# Designing a minibinder against a Sphingomonas cupin

The target was a cupin domain-containing protein from Sphingomonas.

Target sequence: MRIFGLMAACALATSASAQTDPTAFAKSAEVKAMVASMAHDIKPTEEMLYRPLLAQAPYTVAIEYWVKPKQAASHLKEAEFVTVLEGSGTLVSGGTLKNAHHWYDETDGGEIVGGTTRALKPGDTFFVPEGTPHWFGIDGGKLVMLTMHVPRPAH

Starting binder: KKEIEKKLKKIGEELAKDMKKKIKEKDPEGMAKAFEGFLKEDHSVAQQQLAKQFISFMRDEVREKYGKILTKDQQDKVVEYFIKELIKEFKK

All structures and outcomes here were computed, and none was confirmed by experiment.

## The binder's third helix

The first design mutated glutamate 61 to arginine in helix 3, where the glutamate only grazed target Met1. Compared with the starting binder, it showed a predicted gain in affinity and became the running best. The binder shifted, and Arg61 formed a salt bridge with target Glu47. Reversing the charge probably helped because binder Asp60 already lay near that acid.

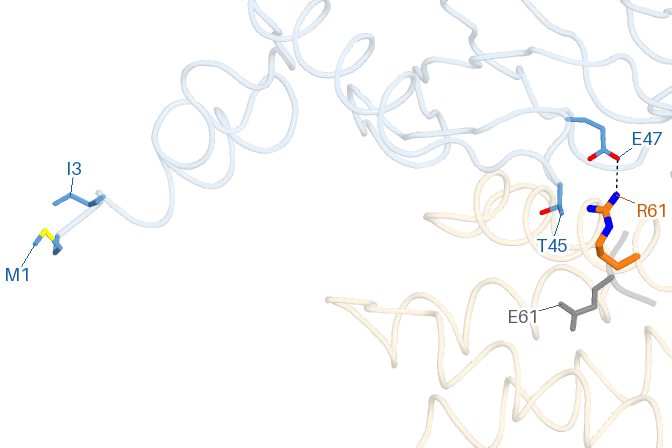
Glutamate 61 to arginine, with the old side chain gray, the new one orange, and target Met1, Ile3, Thr45 and Glu47 blue. In every panel, a dashed line is a polar contact in that particular model; the text follows the consensus of the predictions, so the two can differ.

## Around target His101, Trp103 and Tyr104

The next design paired glutamine 48 to histidine with lysine 72 to arginine. Binder Gln48 had no steady contact, while Lys72 rested on target His101. The pair was predicted to leave binding about unchanged and was not kept. His48 brushed target Glu78, and Arg72 added a salt bridge to target Asp108, perhaps offset by lost contacts at binder Asp76 and Glu80.

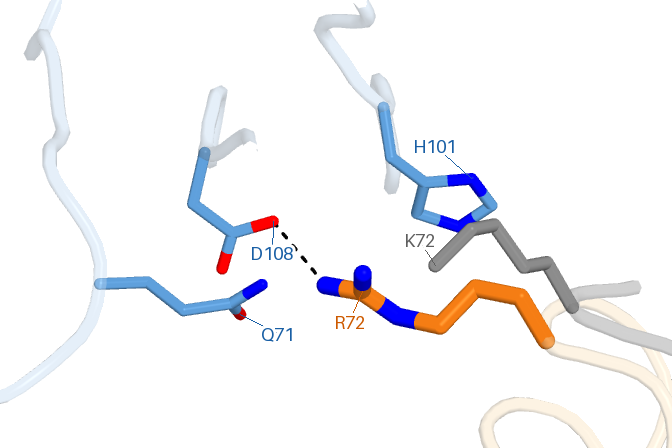
Lysine 72 to arginine, with target Gln71, His101 and Asp108.

Lysine 72 to leucine changed the same helix 4 neighbor of target His101. This form was predicted to grip about as tightly as the running best and was set aside. Leucine still lay against the histidine, suggesting that the contact needed no charge.

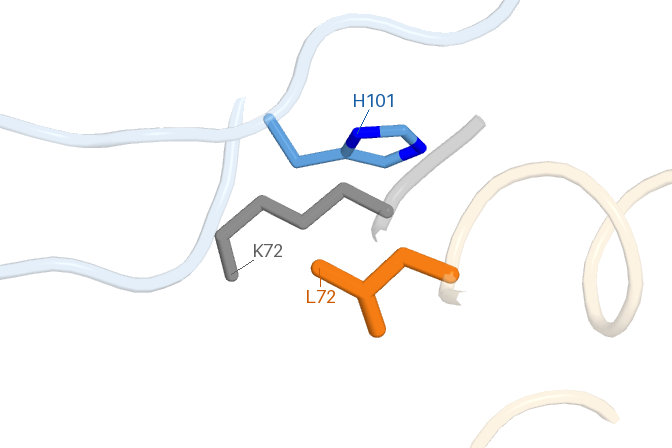
Lysine 72 to leucine, with target His101.

Glutamate 41 to glutamine altered a binder loop residue that touched target Tyr104 and sat near the like charge of Asp105. Predicted affinity hardly changed, and the running best stood. Gln41 kept the tyrosine contact without the repulsion, which had apparently cost little.

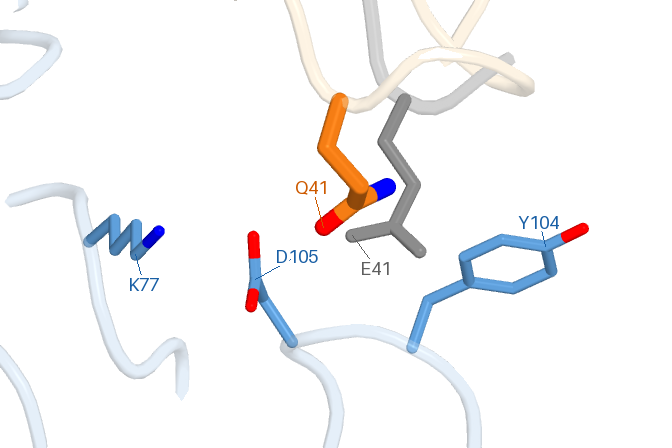
Glutamate 41 to glutamine, with target Lys77, Tyr104 and Asp105.

Phenylalanine 38 to methionine replaced a helix 2 ring lying against target Trp103 and Tyr104. It was predicted to make a far poorer binder and was dropped. The binder could no longer be placed reliably. A flexible chain probably could not replace a flat ring against two aromatic residues.

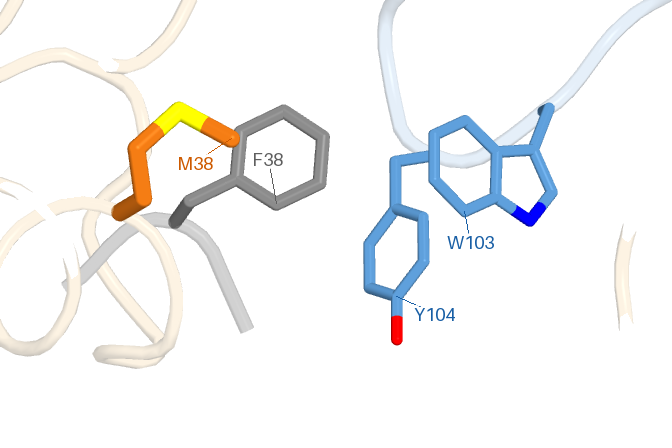
Phenylalanine 38 to methionine, laid onto the earlier pose, with target Trp103 and Tyr104.

Aspartate 76 to tyrosine changed a helix 4 residue that hydrogen-bonded to target His101 and touched Trp103. The modelled grip was about the same, so the mutation was not retained. Tyr76 contacted both rings and hydrogen-bonded to target Asp108 instead, seemingly an even trade.

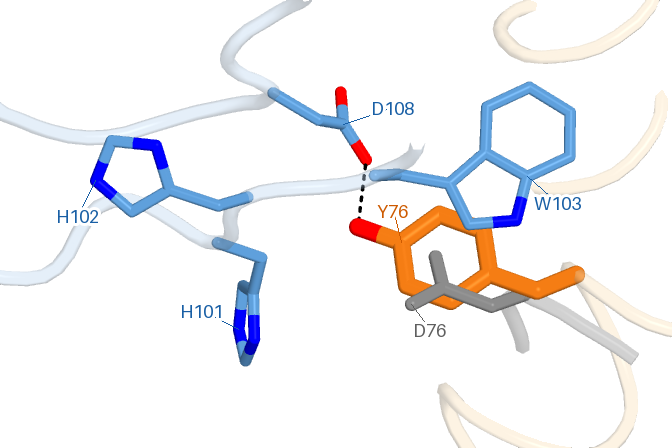
Aspartate 76 to tyrosine, with target His101, His102, Trp103 and Asp108.

Arginine 59 to glutamate changed a helix 3 residue that lay against target Trp103 and formed a salt bridge with Asp108. The design showed a large predicted loss of affinity and was discarded. No dependable pose emerged, plausibly because an acid now faced an acid.

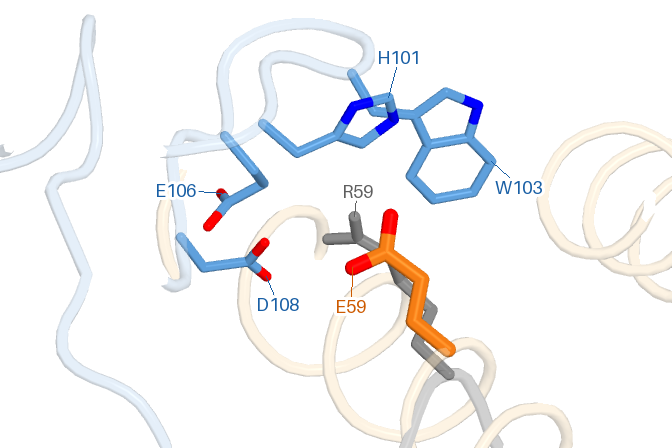
Arginine 59 to glutamate, laid onto the earlier pose, with target His101, Trp103, Glu106 and Asp108.

Arginine 59 to tryptophan put a large aromatic at that same site beside target Trp103 and Asp108. It was predicted to leave a poorer binder and was not kept. Trp59 met target His101 and Trp103, and binder Arg63 took over the bridge to Asp108, but several helix 4 contacts were lost. Arginine probably suited the site by offering packing and charge together.

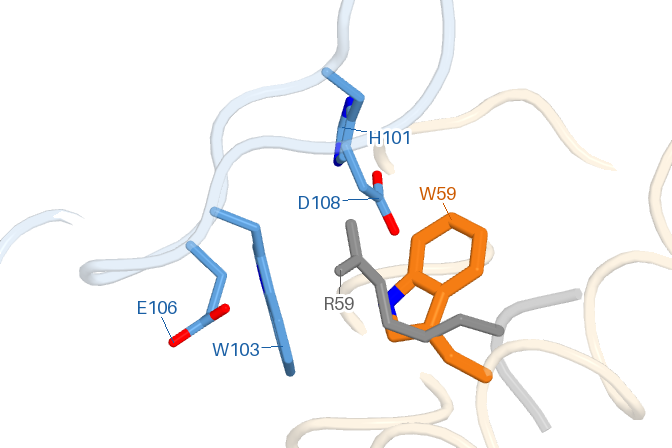
Arginine 59 to tryptophan, with target His101, Trp103, Glu106 and Asp108.

Phenylalanine 38 to glutamine came with histidine 43 to glutamine. The phenylalanine had contacted target Trp103 and Tyr104, while the loop histidine touched target Lys77 and hydrogen-bonded to Asp105. This form was predicted to grip less tightly and was dropped. Gln43 preserved both interactions and reached target Pro151, whereas Gln38 only skimmed Tyr104. The missing ring was the likelier cause, although the contacts did not explain why methionine alone had fared worse.

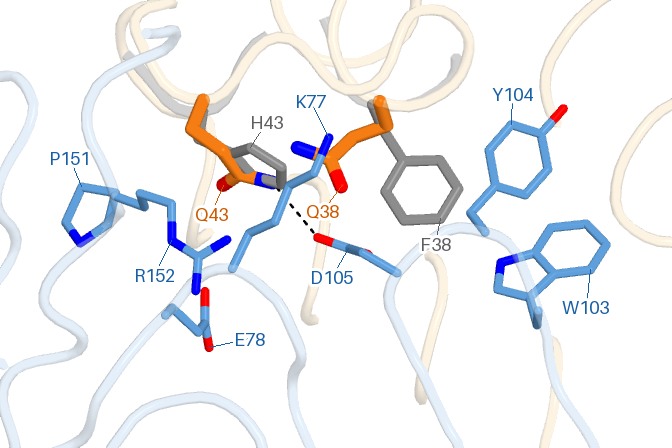
Histidine 43 to glutamine and phenylalanine 38 to glutamine, with target Lys77, Glu78, Trp103, Tyr104, Asp105, Pro151 and Arg152.

Arginine 59 to phenylalanine and aspartate 76 to lysine changed two neighbors of target Trp103, which also bonded to target Asp108 and His101, respectively. Predicted affinity fell sharply, and the running best stood. In a shifted pose, Phe59 still touched Trp103, Lys76 met target Tyr104, and binder Ile55 and Glu80 lost Trp103. Removing the arginine probably contributed, but neither mutation was tested alone.

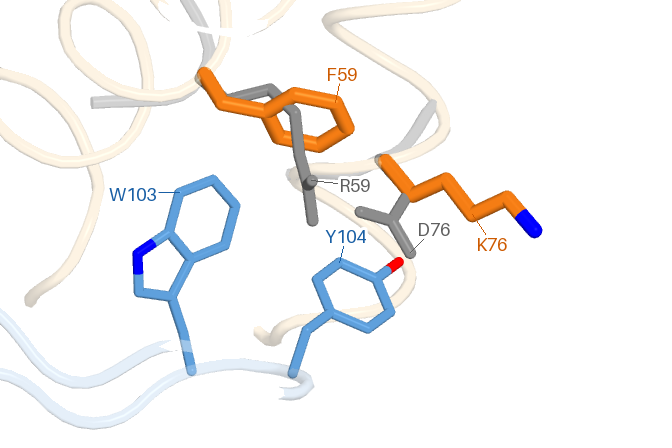
Arginine 59 to phenylalanine and aspartate 76 to lysine, with the old binder laid onto the new pose, beside target Trp103 and Tyr104.

Phenylalanine 38 to asparagine and histidine 43 to leucine replaced the ring against target Trp103 and Tyr104 and the hydrogen-bonding partner of Asp105. The pair was predicted to make a far poorer binder and was rejected. Its placement was uncertain. Asparagine offers little packing surface and leucine's side chain cannot hydrogen-bond, so either could have been responsible.

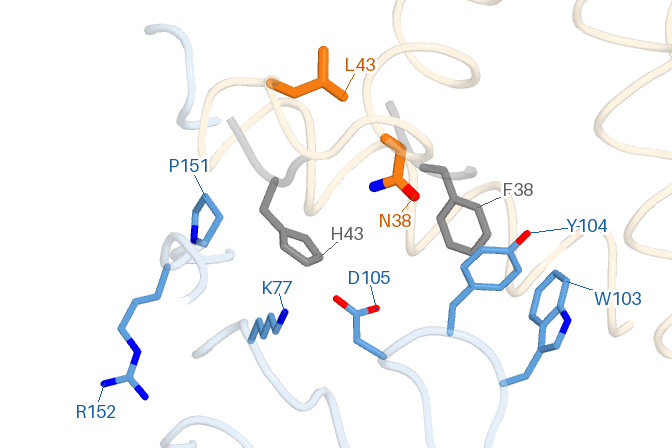
Histidine 43 to leucine and phenylalanine 38 to asparagine, laid onto the earlier pose, with target Lys77, Trp103, Tyr104, Asp105, Pro151 and Arg152.

## The target strand around Tyr50

Glutamine 49 to leucine changed a helix 3 residue nestled against target Tyr50 and His149. The modelled grip was far weaker, and the mutation was dropped. Leu49 kept only His149, the binder shifted, and the bridge from binder Arg61 to target Glu47 broke. The site may need a polar group, since the glutamine had hydrogen-bonded to target Glu78 in the starting model.

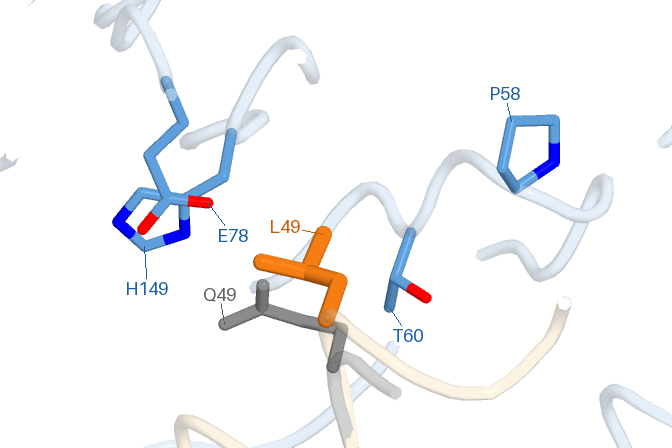
Glutamine 49 to leucine, with the old binder laid onto the new pose, beside target Pro58, Thr60, Glu78 and His149.

Glutamate 41 to glutamine returned alongside glutamine 53 to tyrosine. Binder Glu41 lay by target Tyr104 and Asp105, and Gln53 touched target Tyr50. The design showed a predicted gain in affinity and became the running best, with both mutations carried forward. Tyr53 spread across target Met48, Leu49 and Tyr50, while Gln41 hydrogen-bonded to Asp105. Because Gln41 alone had made little difference, the ring's broader packing was the likely source, though the two may have cooperated.

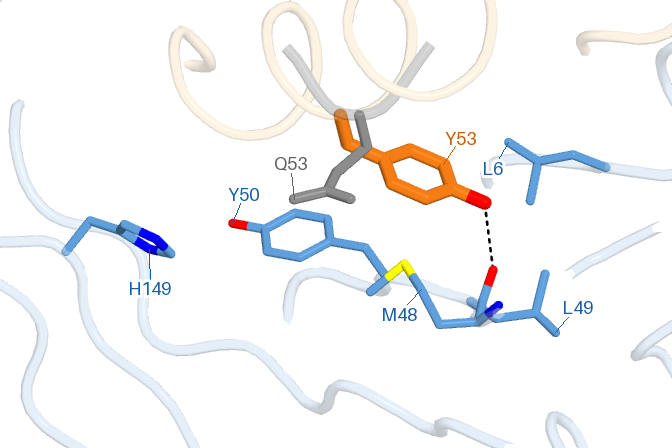
Glutamine 53 to tyrosine, with target Leu6, Met48, Leu49, Tyr50 and His149.

## Across the binder's helices and loop

Aspartate 18 to phenylalanine changed a helix 1 residue in glancing contact with target Met1. It was predicted to leave binding much as it was and was not kept. The ring found no steady partner, so its hydrophobic surface presumably went unused.

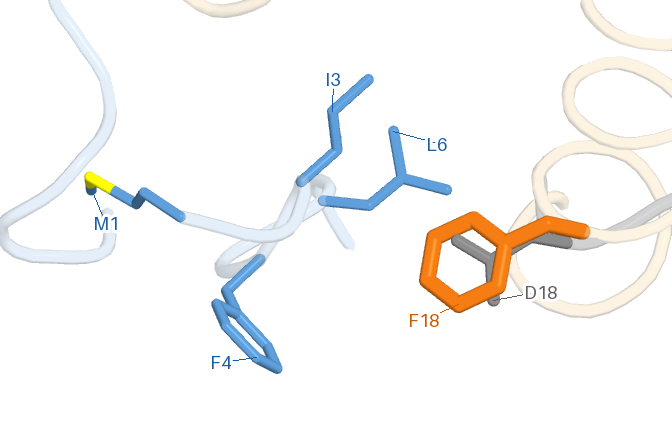
Aspartate 18 to phenylalanine, with target Met1, Ile3, Phe4 and Leu6.

Aspartate 76 to leucine revisited the residue that hydrogen-bonded to target His101 and touched Trp103. This form was predicted to grip about as tightly, and the running best stood. Leu76 contacted both rings and Asp108, while binder Lys72 gained a bridge to Asp108 and Gln41 lost its hydrogen bond. As with tyrosine, the bond to His101 appeared replaceable.

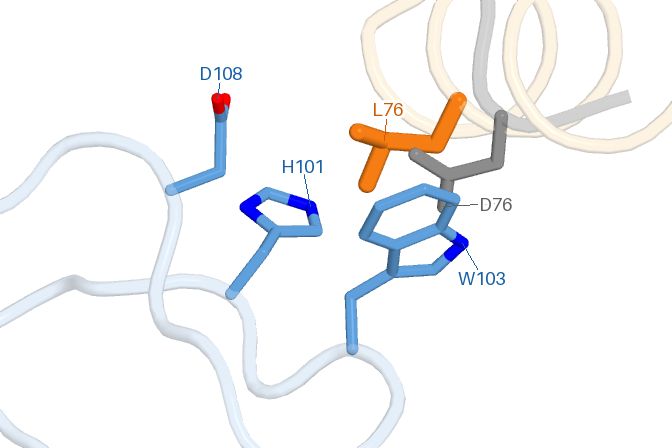
Aspartate 76 to leucine, with target His101, Trp103 and Asp108.

Glutamine 47 to arginine changed a binder loop residue with no lasting target contact. The design showed a large predicted loss of affinity and was discarded. It could not be positioned with confidence, and the earlier contacts offered no explanation.

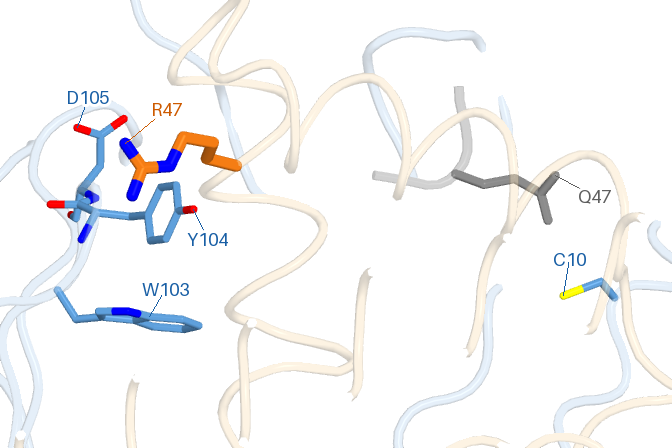
Glutamine 47 to arginine, laid onto the earlier pose, with target Cys10, Trp103, Tyr104 and Asp105.

Arginine 61 to tyrosine replaced the salt-bridge partner of target Glu47. It was predicted to make a far poorer binder and was dropped. Tyr61 made no steady contact, and the pose shifted, breaking the hydrogen bonds from binder Gln41 to target Asp105 and from binder Ser56 to target Lys70. With both glutamate and tyrosine faring worse than arginine, positive charge seemed to matter here.

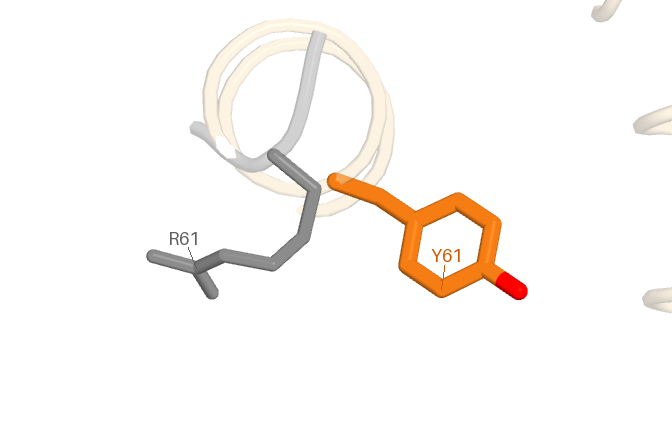
Arginine 61 to tyrosine, with the old binder laid onto the new pose and no target residue close enough to draw.

Aspartate 18 to glutamate was combined with leucine 39 to lysine. These binder residues had only brushed target Met1 and Tyr104, respectively. The predicted grip was far weaker, and the pair was rejected. No reliable complex emerged. Since position 18 had tolerated phenylalanine, a new charge beside binder Phe38 was the likelier culprit, but it was not tested alone.

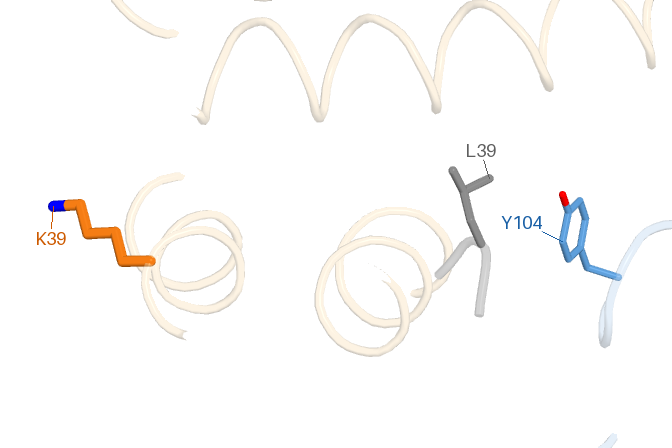
Leucine 39 to lysine, laid onto the earlier pose, with target Tyr104.

## The whole interface

The best design overall carried glutamate 61 to arginine, glutamate 41 to glutamine and glutamine 53 to tyrosine. It was predicted to bind far better than the start, with a confidently modelled interface.

Final binder: KKEIEKKLKKIGEELAKDMKKKIKEKDPEGMAKAFEGFLKQDHSVAQQQLAKYFISFMRDRVREKYGKILTKDQQDKVVEYFIKELIKEFKK

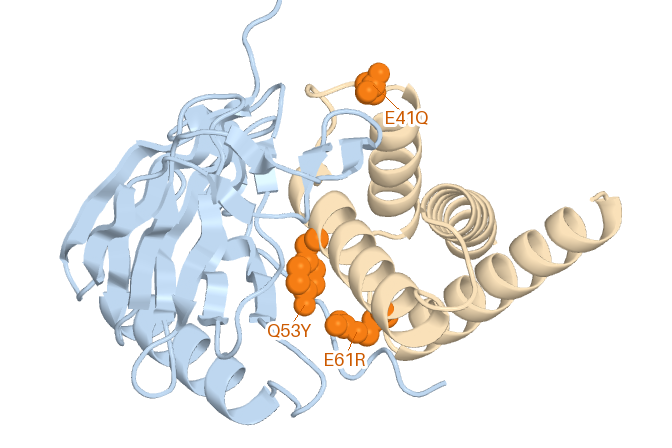
The final complex, with the target pale blue, the binder pale orange, and side chains that differ from the start as orange spheres.

The predictions favored a binder that covered the target's aromatic residues and answered its acids with positive charge. Target Trp103 and Tyr104 were best served by phenylalanine at binder position 38. Arginine suited position 59, against target Trp103 and Asp108, and position 61, opposite target Glu47. Along the target's Met48 to Tyr50 strand, the models favored tyrosine at binder position 53, introduced together with Gln41, and glutamine over leucine at 49. The best design also offered hydrogen bonds to target Asp105 from binder Gln41 and His43.

Binder positions 18, 72 and 76 accepted some quite different side chains without predicted benefit. The predictions argued against losing the ring at 38, putting an acid or an aromatic at 59 or 61, and introducing arginine at 47 or, less certainly, lysine at 39, even though those last two positions made little or no contact with the target.